The site to be bound on this DUF4440 domain-containing protein from Polynucleobacter is largely polar. Acidic and basic side chains lie among amides and loop backbone, with a few tyrosines and leucines offering hydrophobic surface. A binder must pack against those patches while replacing the hydrogen bonds that the polar groups would otherwise make with water.

The target sequence: MAANQNDIEVEAELLERQSVQYIQEQNWDALEAMLDPACQFIAKSGSYDRTSAMKLMKEMNLGPVEFKDFKVTQAGDNLIVSFCIAAIEYRDGTQLSPQFSPRLSVWKTQNGQRKCIAYADLIAS

The starting antibody Fv: VH: QVQLQQSGAELVRPGTSVKMSCKAAGYDFKLFRMGWIKQRPGHGLEWIGDIFPPMKWKNYNEKFKVKATLTADTSSVTAYMQLSSLTSEDSAIYYCTRLRRRAAEYWGQGTLVTVSA VL: DIVMTQSPSSLAMSVGQKVTLSCKSSQSVFNIFDDIDRLAWYQQKPGQSPKMLVYFAPDRQSGVPDRFIGSGSGTDFTLTISSVQAEDLADYFCQQSDDLPLTFGAGTKLELK

Modelled complex:
Amino acid sequence: MAANQNDIEVEAELLERQSVQYIQEQNWDALEAMLDPACQFIAKSGSYDRTSAMKLMKEMNLGPVEFKDFKVTQAGDNLIVSFCIAAIEYRDGTQLSPQFSPRLSVWKTQNGQRKCIAYADLIAS
Amino acid sequence: QVQLQQSGAELVRPGTSVKMSCKAAGYDFKLFRMGWIKQRPGHGLEWIGDIFPPMKWKNYNEKFKVKATLTADTSSVTAYMQLSSLTSEDSAIYYCTRLRRRAAEYWGQGTLVTVSA
Amino acid sequence: DIVMTQSPSSLAMSVGQKVTLSCKSSQSVFNIFDDIDRLAWYQQKPGQSPKMLVYFAPDRQSGVPDRFIGSGSGTDFTLTISSVQAEDLADYFCQQSDDLPLTFGAGTKLELK
Repeated sequence: MAANQNDIEVEAELLERQSVQYIQEQNWDALEAMLDPACQFIAKSGSYDRTSAMKLMKEMNLGPVEFKDFKVTQAGDNLIVSFCIAAIEYRDGTQLSPQFSPRLSVWKTQNGQRKCIAYADLIAS
Repeated sequence: QVQLQQSGAELVRPGTSVKMSCKAAGYDFKLFRMGWIKQRPGHGLEWIGDIFPPMKWKNYNEKFKVKATLTADTSSVTAYMQLSSLTSEDSAIYYCTRLRRRAAEYWGQGTLVTVSA
Repeated sequence: DIVMTQSPSSLAMSVGQKVTLSCKSSQSVFNIFDDIDRLAWYQQKPGQSPKMLVYFAPDRQSGVPDRFIGSGSGTDFTLTISSVQAEDLADYFCQQSDDLPLTFGAGTKLELK
């Protein structure tokens, strides 16, 4: 069945919410299973492969999260997802105020499942 | 001043469970992970796991994932560790620690657990 | 798992001597996200719980005397006690906090002659 724009937006939102929920729950096996072995993650601090991205995420202390502004396009077997996220974060004895910042991710289909192959954390400096 | 006050020594039989406590003071309990570390004579220090008290999310050393259960109660400002199916290998001193970027910055006085037939 | 290897296993020293303790990790503990070597040193006196002396490789914890000097990077770290005092009789442990599981060295026992 060809997915309409609503269907792919719902799917993309579910993928992004699930990945964040796994980080919050510290369910590292489930999170890693969502990432393609060749996944690249880029943020202000640099670029990382799947192994180093998992290492970084294991240090996070995330509280409640909000998402907004999902936009999804399909390019062949890939979903290209942009959205904004704001999370309460705890670091070095400080509760950081949530601020919306943009994200870009790419999800390919592998064996009937979506796998993240690219993720960009686009926090402005 | 950060203070971590642990519950008293335990003398227990093999096959039973024990639950120890770590009461925190002198800092905001909700802002830091509480870690747990095992020390046996001659075996050094082993990280068991840690818990983030407000969301109660846990990381476990795979070696202890079945043995230990970490909980926290923000209203009583107390972290807990339960050890199950005790054997002589579980006889040790257990420390709670307040972690900062996963370094053990402050330590409790330790809870001695002795598993004796 | 990152293996932390300490040497020597024990050491006997006289008051006033300089001592250097070694800690080597099986892989780099340099954290690429905050550019910090995630290496800490702990002192454990007999009958007491461990106490953090040094964190992030060279940074001294508040209240720790200036004679305790952490150094090193990547995989090779040292704790130097520039002039050993009687109260420095203890076990010394290193710990990496770069990756899970968190791991400690086996320790170095410092004894007085």

Every structure here is a prediction, and every binding outcome is inferred from those structures without any measurement. Numbering runs sequentially along each chain. Antibody residues are marked heavy or light, and unmarked residues belong to the target. Each candidate is built on, and compared with, the current lead.

## Candidate 1: heavy L31I

Heavy Leu31, in CDR-H1, packs against Tyr90 and Gly93. With the replacement L31I, predicted affinity decreases. The model cannot place this complex reliably, so the new contacts are unknown. Isoleucine branches closer to the backbone, which may fit poorly here.

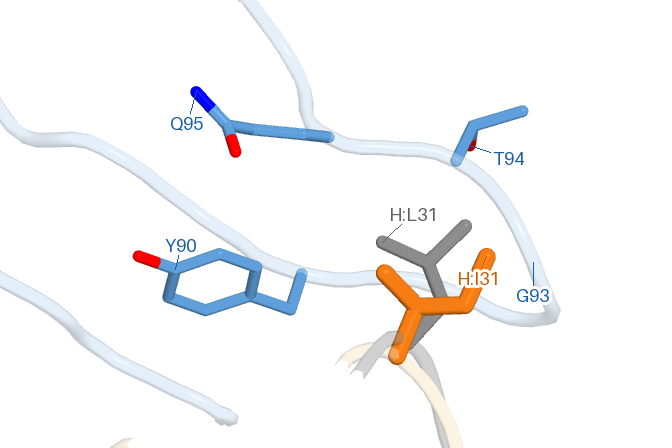
Heavy L31I near Tyr90 and Gly93, with the old side chain gray, the new one orange and target residues blue. Throughout, dashed lines are the polar contacts of just the one model drawn; some don't hold up in repeat predictions, and the text doesn't count them.

## Candidate 2: heavy L31F and F52L

This pair exchanges side chains between heavy Leu31 and heavy Phe52, a CDR-H2 residue lying against Asn61 and Tyr90. The predicted loss is large. Again no dependable pose emerges. Both positions border Tyr90, so packing there may suffer, but their effects cannot be separated.

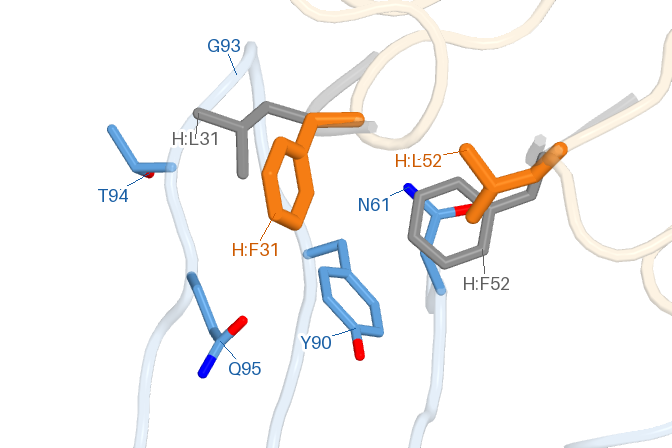
Heavy L31F and F52L with Asn61, Tyr90 and Gly93.

## Candidate 3: heavy F32W

Heavy Phe32, in CDR-H1, rests on Asp92 and Gly93. Predicted affinity rises with F32W, making this the current lead. Tryptophan touches the same residues, and its broader ring probably covers more of the loop, where glycine leaves the backbone accessible.

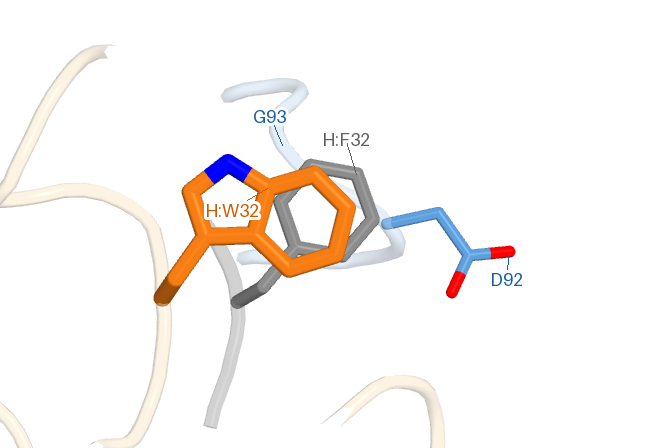
Heavy F32W beside Asp92 and Gly93.

## Candidate 4: heavy P54K and W57N

In CDR-H2, heavy Pro54 has no lasting target contact, while heavy Trp57 packs on Gln24, Glu25, Leu62 and Gly63. Together, the replacements bring a large predicted gain and are carried forward.

Heavy Lys54 reaches Tyr90, and heavy Asn57 touches Gln26 and hydrogen-bonds to the Gln24 backbone. Heavy Met55 now packs on Gly63 and Tyr90, and heavy Leu31 gains a backbone-to-backbone hydrogen bond with Gly93. The loops may be settling more closely around Tyr90, though neither replacement can be credited alone.

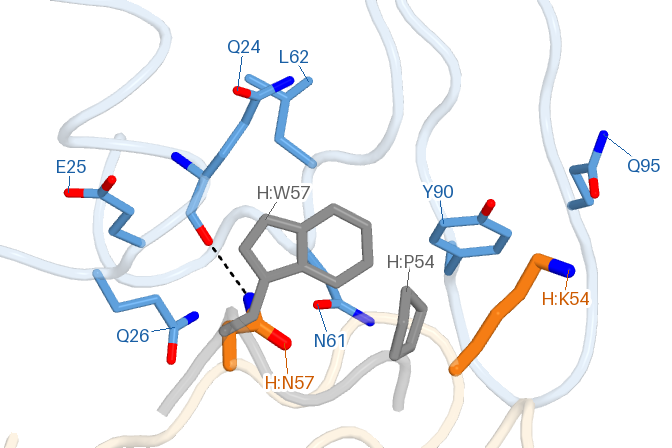
Heavy P54K and W57N with Gln24, Gln26, Leu62 and Tyr90.

## Candidate 5: heavy R101S

Heavy Arg101, in CDR-H3, holds Asp92 through a salt bridge and a backbone hydrogen bond. R101S is predicted to strengthen binding and joins the current lead. Serine keeps the backbone bond and adds one from its hydroxyl. A short donor may satisfy the carboxylate without the cost of immobilizing a long, charged side chain.

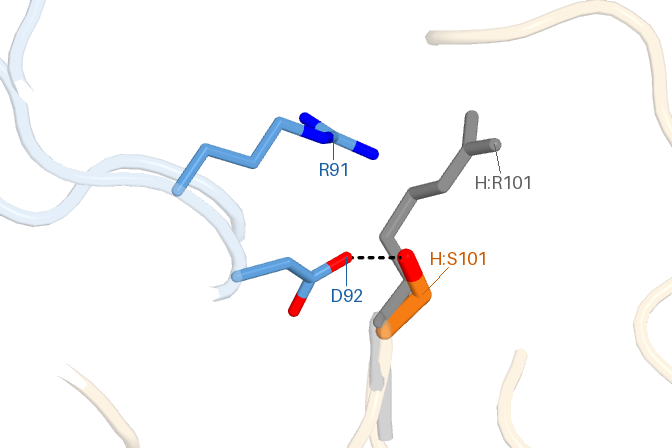
Heavy R101S near Arg91 and Asp92.

## Candidate 6: heavy N57Y, light N31H and F33R

Heavy Asn57 touches Glu25 and Gln26 and hydrogen-bonds to Asn61 and the Gln24 backbone. In CDR-L1, light Asn31 hydrogen-bonds to Glu59, and light Phe33 packs on Leu56, Glu59 and Arg91. Predicted affinity increases, and all three replacements are kept.

Heavy Tyr57 spans Gln24, Gln26, Asn61 and Leu62, hydrogen-bonding to the Leu62 backbone. Light His31 both bonds to and packs on Glu59. Light Arg33 retains Leu56 and forms a salt bridge with Glu89, despite the like charge of nearby Arg91. Gln26 trades hydrogen bonds with heavy Arg33 and heavy Asn59 for one with the heavy Lys58 backbone. Either chain could supply the gain.

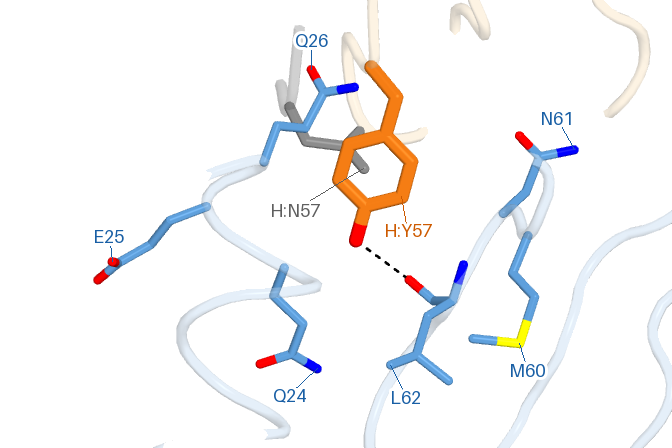
Heavy N57Y among Gln24, Gln26, Asn61 and Leu62.

## Candidate 7: heavy F52I

Isoleucine replaces the heavy Phe52 ring that contacts Asn61 and Tyr90. Predicted affinity falls sharply. Heavy Ile52 keeps Asn61 but loses Tyr90, and light His31 stops packing on Glu59. A flat ring seems to bridge Asn61 and Tyr90 better than a compact, branched group.

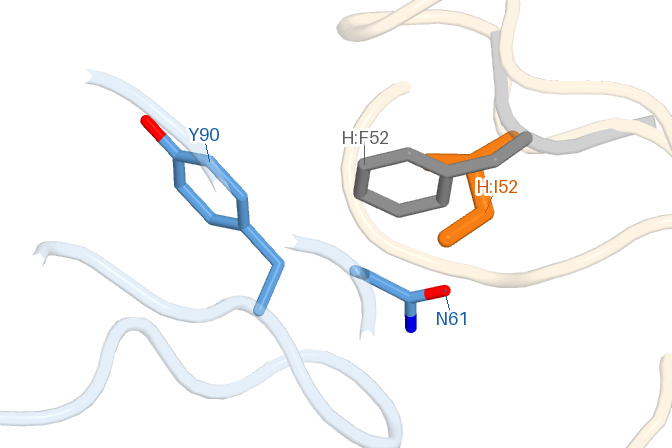
Heavy F52I with Asn61 and Tyr90.

## Candidate 8: heavy Y57L

Heavy Tyr57 covers Gln24, Gln26, Asn61 and Leu62. With Y57L, the antibody is less likely to bind, by the model. Leucine reaches only Gln26 and Asn61 and cannot bond to the Leu62 backbone, while light Arg33 loses Glu89. Gln26 regains its earlier hydrogen bonds, but these apparently do not make up for tyrosine's reach and hydroxyl.

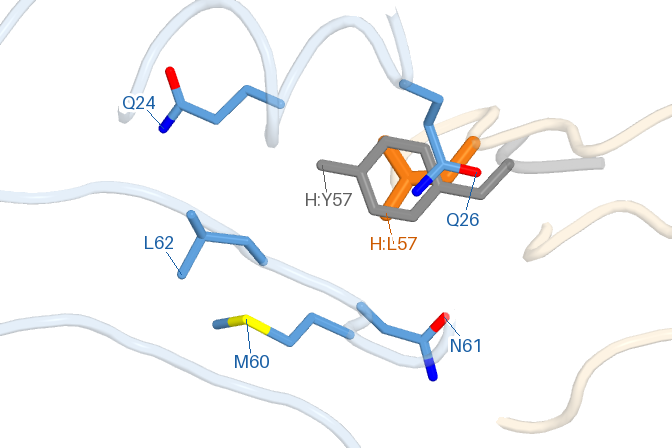
Heavy Y57L near Gln24, Gln26, Asn61 and Leu62.

## Candidate 9: heavy S101G, light I32T and D34A

Heavy Ser101 hydrogen-bonds to Asp92, while in CDR-L1 light Ile32 packs on Tyr48 and light Asp34 pairs with Arg91. The result is a large predicted loss. Glycine retains only the backbone bond, threonine just grazes Tyr48, and alanine makes no lasting contact. Light Arg33 also loses Glu89. Each replacement removes an interaction, so the cost may be shared.

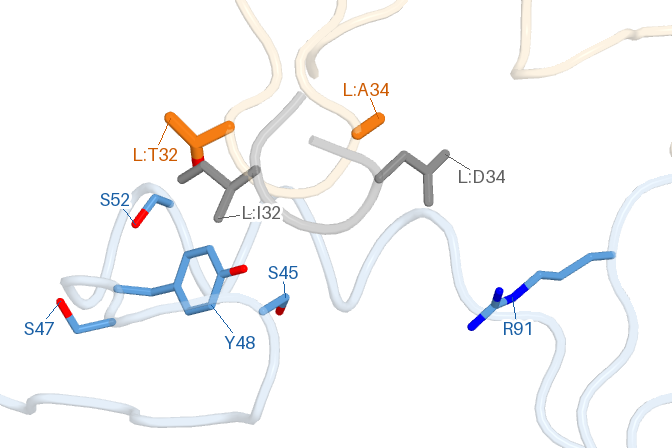
Light I32T and D34A with Tyr48 and Arg91.

## Candidate 10: heavy R33L and S101F

Heavy Arg33, in CDR-H1, hydrogen-bonds to Asn61, as heavy Ser101 does to Asp92. These hydrophobic replacements are predicted to weaken binding greatly. Leucine scarcely meets Asn61, and phenylalanine packs on Arg91 but holds Asp92 only through its backbone. Leaving polar groups without their side-chain partners is a plausible cause.

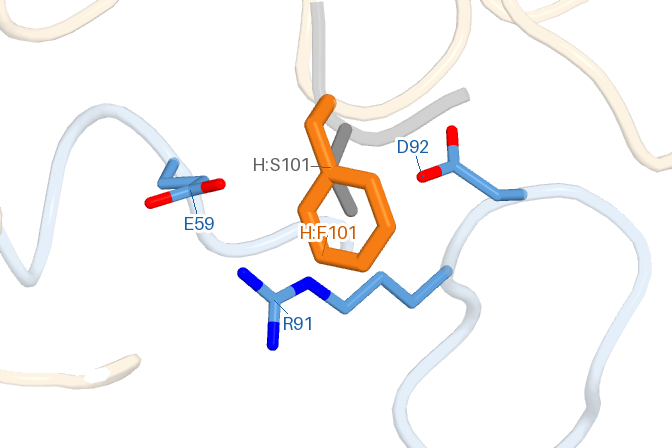
Heavy S101F near Glu59, Arg91 and Asp92.

## Candidate 11: heavy F52I, Y57V and S101K

These replacements affect heavy Phe52 at Asn61 and Tyr90, heavy Tyr57 around Gln26 and Leu62, and heavy Ser101 at Asp92. Predicted affinity decreases steeply. Isoleucine misses Tyr90, valine touches only Glu25 and Gln26, and lysine forms no salt bridge with Asp92. F52I causes a large predicted loss alone, so the other two are hard to judge.

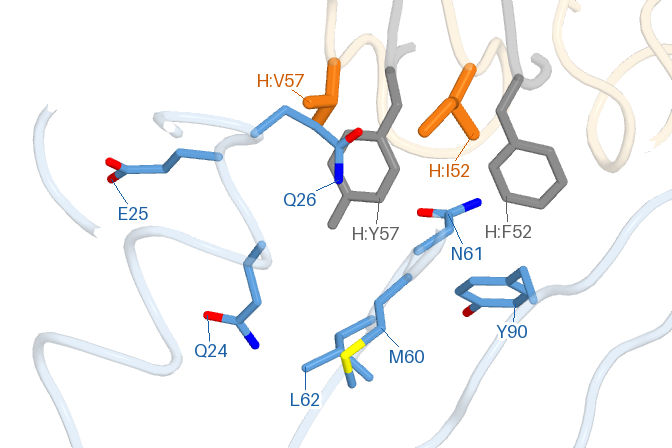
Heavy F52I and Y57V with Gln26, Asn61, Leu62 and Tyr90.

## Candidate 12: heavy L31M

Heavy Leu31 packs on Tyr90 and Gly93 and shares a backbone hydrogen bond with the latter. L31M leaves predicted affinity about the same and is not kept. Methionine preserves these contacts and extends to Thr94 and Gln95. Its flexible chain seems to fit, though the extra reach adds no evident benefit.

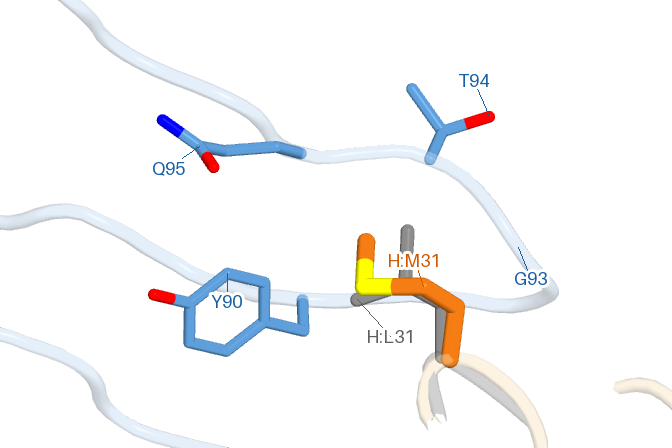
Heavy L31M with Tyr90, Gly93, Thr94 and Gln95.

## Candidate 13: light I32L

Light Ile32 lies against Tyr48. With I32L, predicted binding is essentially unchanged, and the current lead stands. Leucine keeps Tyr48 and adds Ser45 and Gly46, suggesting that either isomer covers the tyrosine adequately.

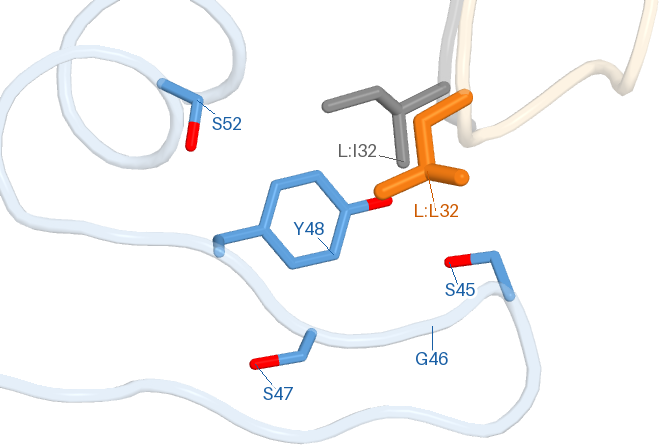
Light I32L near Ser45, Gly46 and Tyr48.

## Candidate 14: heavy L31R and F52I

Heavy Leu31 contacts Tyr90 and Gly93, and heavy Phe52 contacts Asn61 and Tyr90. This candidate is much less likely to bind, by the model. Arginine preserves leucine's contacts, whereas isoleucine again loses Tyr90. F52I could account for the drop, leaving arginine's effect uncertain.

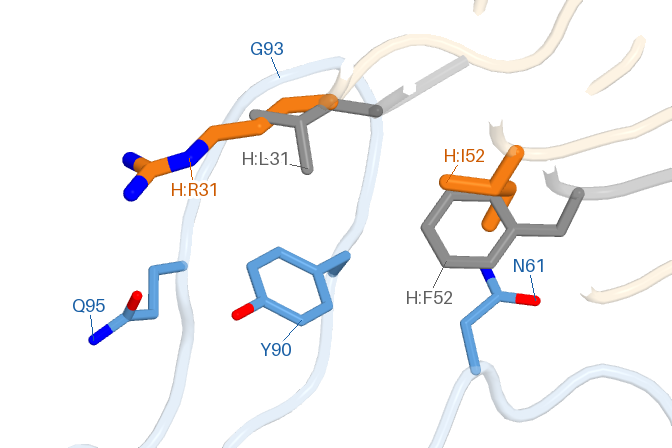
Heavy L31R and F52I with Asn61, Tyr90 and Gly93.

## Candidate 15: heavy M55F

Heavy Met55, in CDR-H2, packs on Tyr90. Predicted affinity holds roughly steady with M55F, which is not adopted. The ring keeps Tyr90 and adds Gly63. Elsewhere, light Arg33 gains a salt bridge with Glu59 and light Asp34 loses its bridge with Arg91, so the changes may offset one another.

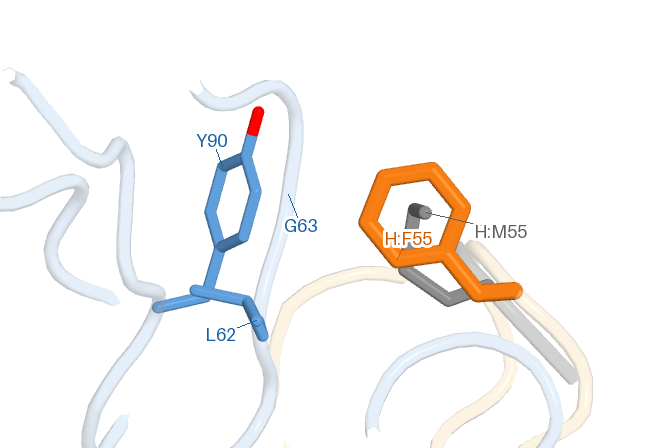
Heavy M55F near Leu62, Gly63 and Tyr90.

## Candidate 16: heavy F52R

Arginine takes the place of heavy Phe52 against Asn61 and Tyr90. Predicted affinity falls a long way. Both contacts persist, although heavy Tyr57 loses its packing on Leu62, so contacts alone explain little. Burying a charge where a neutral ring sat may be costly.

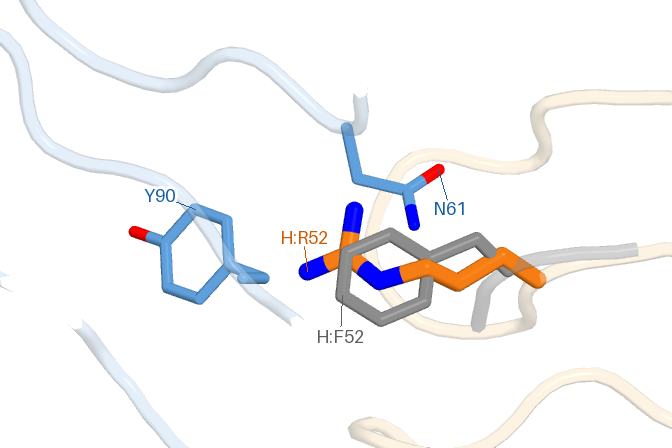
Heavy F52R beside Asn61 and Tyr90.

## Candidate 17: heavy L99R

Heavy Leu99, in CDR-H3, only brushes Asp92. L99R brings no clear predicted gain or loss and is left out. Arginine also just grazes Asp92, probably sitting too far away to use its charge.

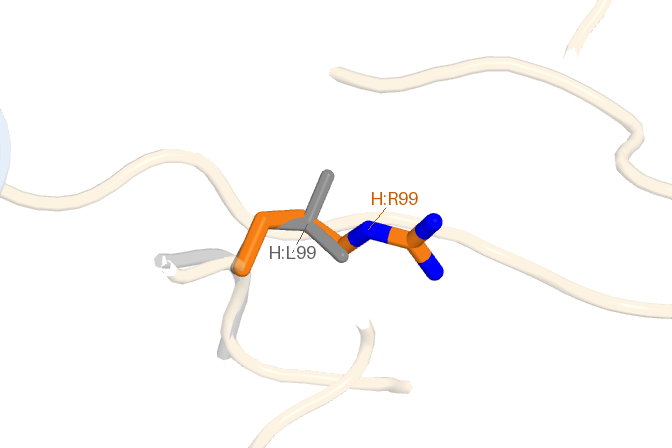
Heavy L99R, with no target residue close enough to be drawn.

## What this target wants

Candidate 6 is the best design overall, with a confidently modelled interface and a large predicted gain over the start. It carries heavy F32W, P54K, W57Y and R101S, with light N31H and F33R.

Its sequence: VH: QVQLQQSGAELVRPGTSVKMSCKAAGYDFKLWRMGWIKQRPGHGLEWIGDIFPKMKYKNYNEKFKVKATLTADTSSVTAYMQLSSLTSEDSAIYYCTRLRSRAAEYWGQGTLVTVSA VL: DIVMTQSPSSLAMSVGQKVTLSCKSSQSVFHIRDDIDRLAWYQQKPGQSPKMLVYFAPDRQSGVPDRFIGSGSGTDFTLTISSVQAEDLADYFCQQSDDLPLTFGAGTKLELK

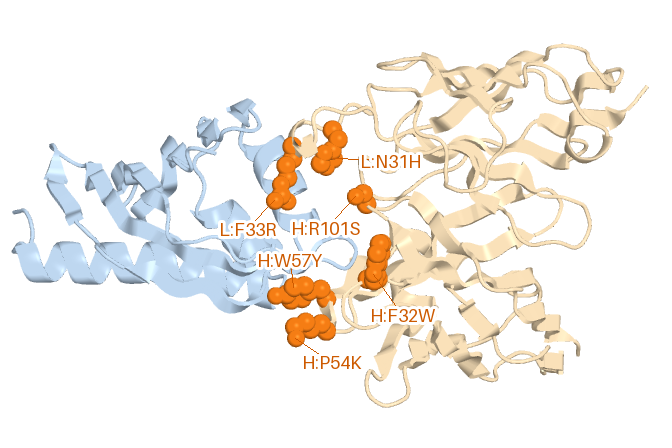
The final complex, with the target pale blue, the antibody pale orange and side chains that differ from the start as orange spheres.

The predictions favor close packing around Tyr90 and Gly93. Phenylalanine at heavy 52 has the clearest support, since every candidate replacing it shows a large predicted loss. Heavy 32 prefers tryptophan to phenylalanine, heavy 31 accepts leucine or methionine, and heavy 55 accepts methionine or phenylalanine. Heavy Lys54 also packs here, though its contribution is not isolated.

At the polar patches, the predictions favor tyrosine at heavy 57, bonding to the Leu62 backbone, and serine at heavy 101, bonding to Asp92. Heavy Arg33 at Asn61 and light Asp34 at Arg91 seem worth keeping, on evidence from combined replacements only. The same caution applies to light His31 at Glu59 and light Arg33 at Glu89. Light 32 can cover Tyr48 with isoleucine or leucine.

The model argues against isoleucine at heavy 31, isoleucine or arginine at heavy 52, leucine at heavy 57, and stripping several polar partners at once. Extra contacts or an opposite charge nearby do not by themselves raise predicted affinity.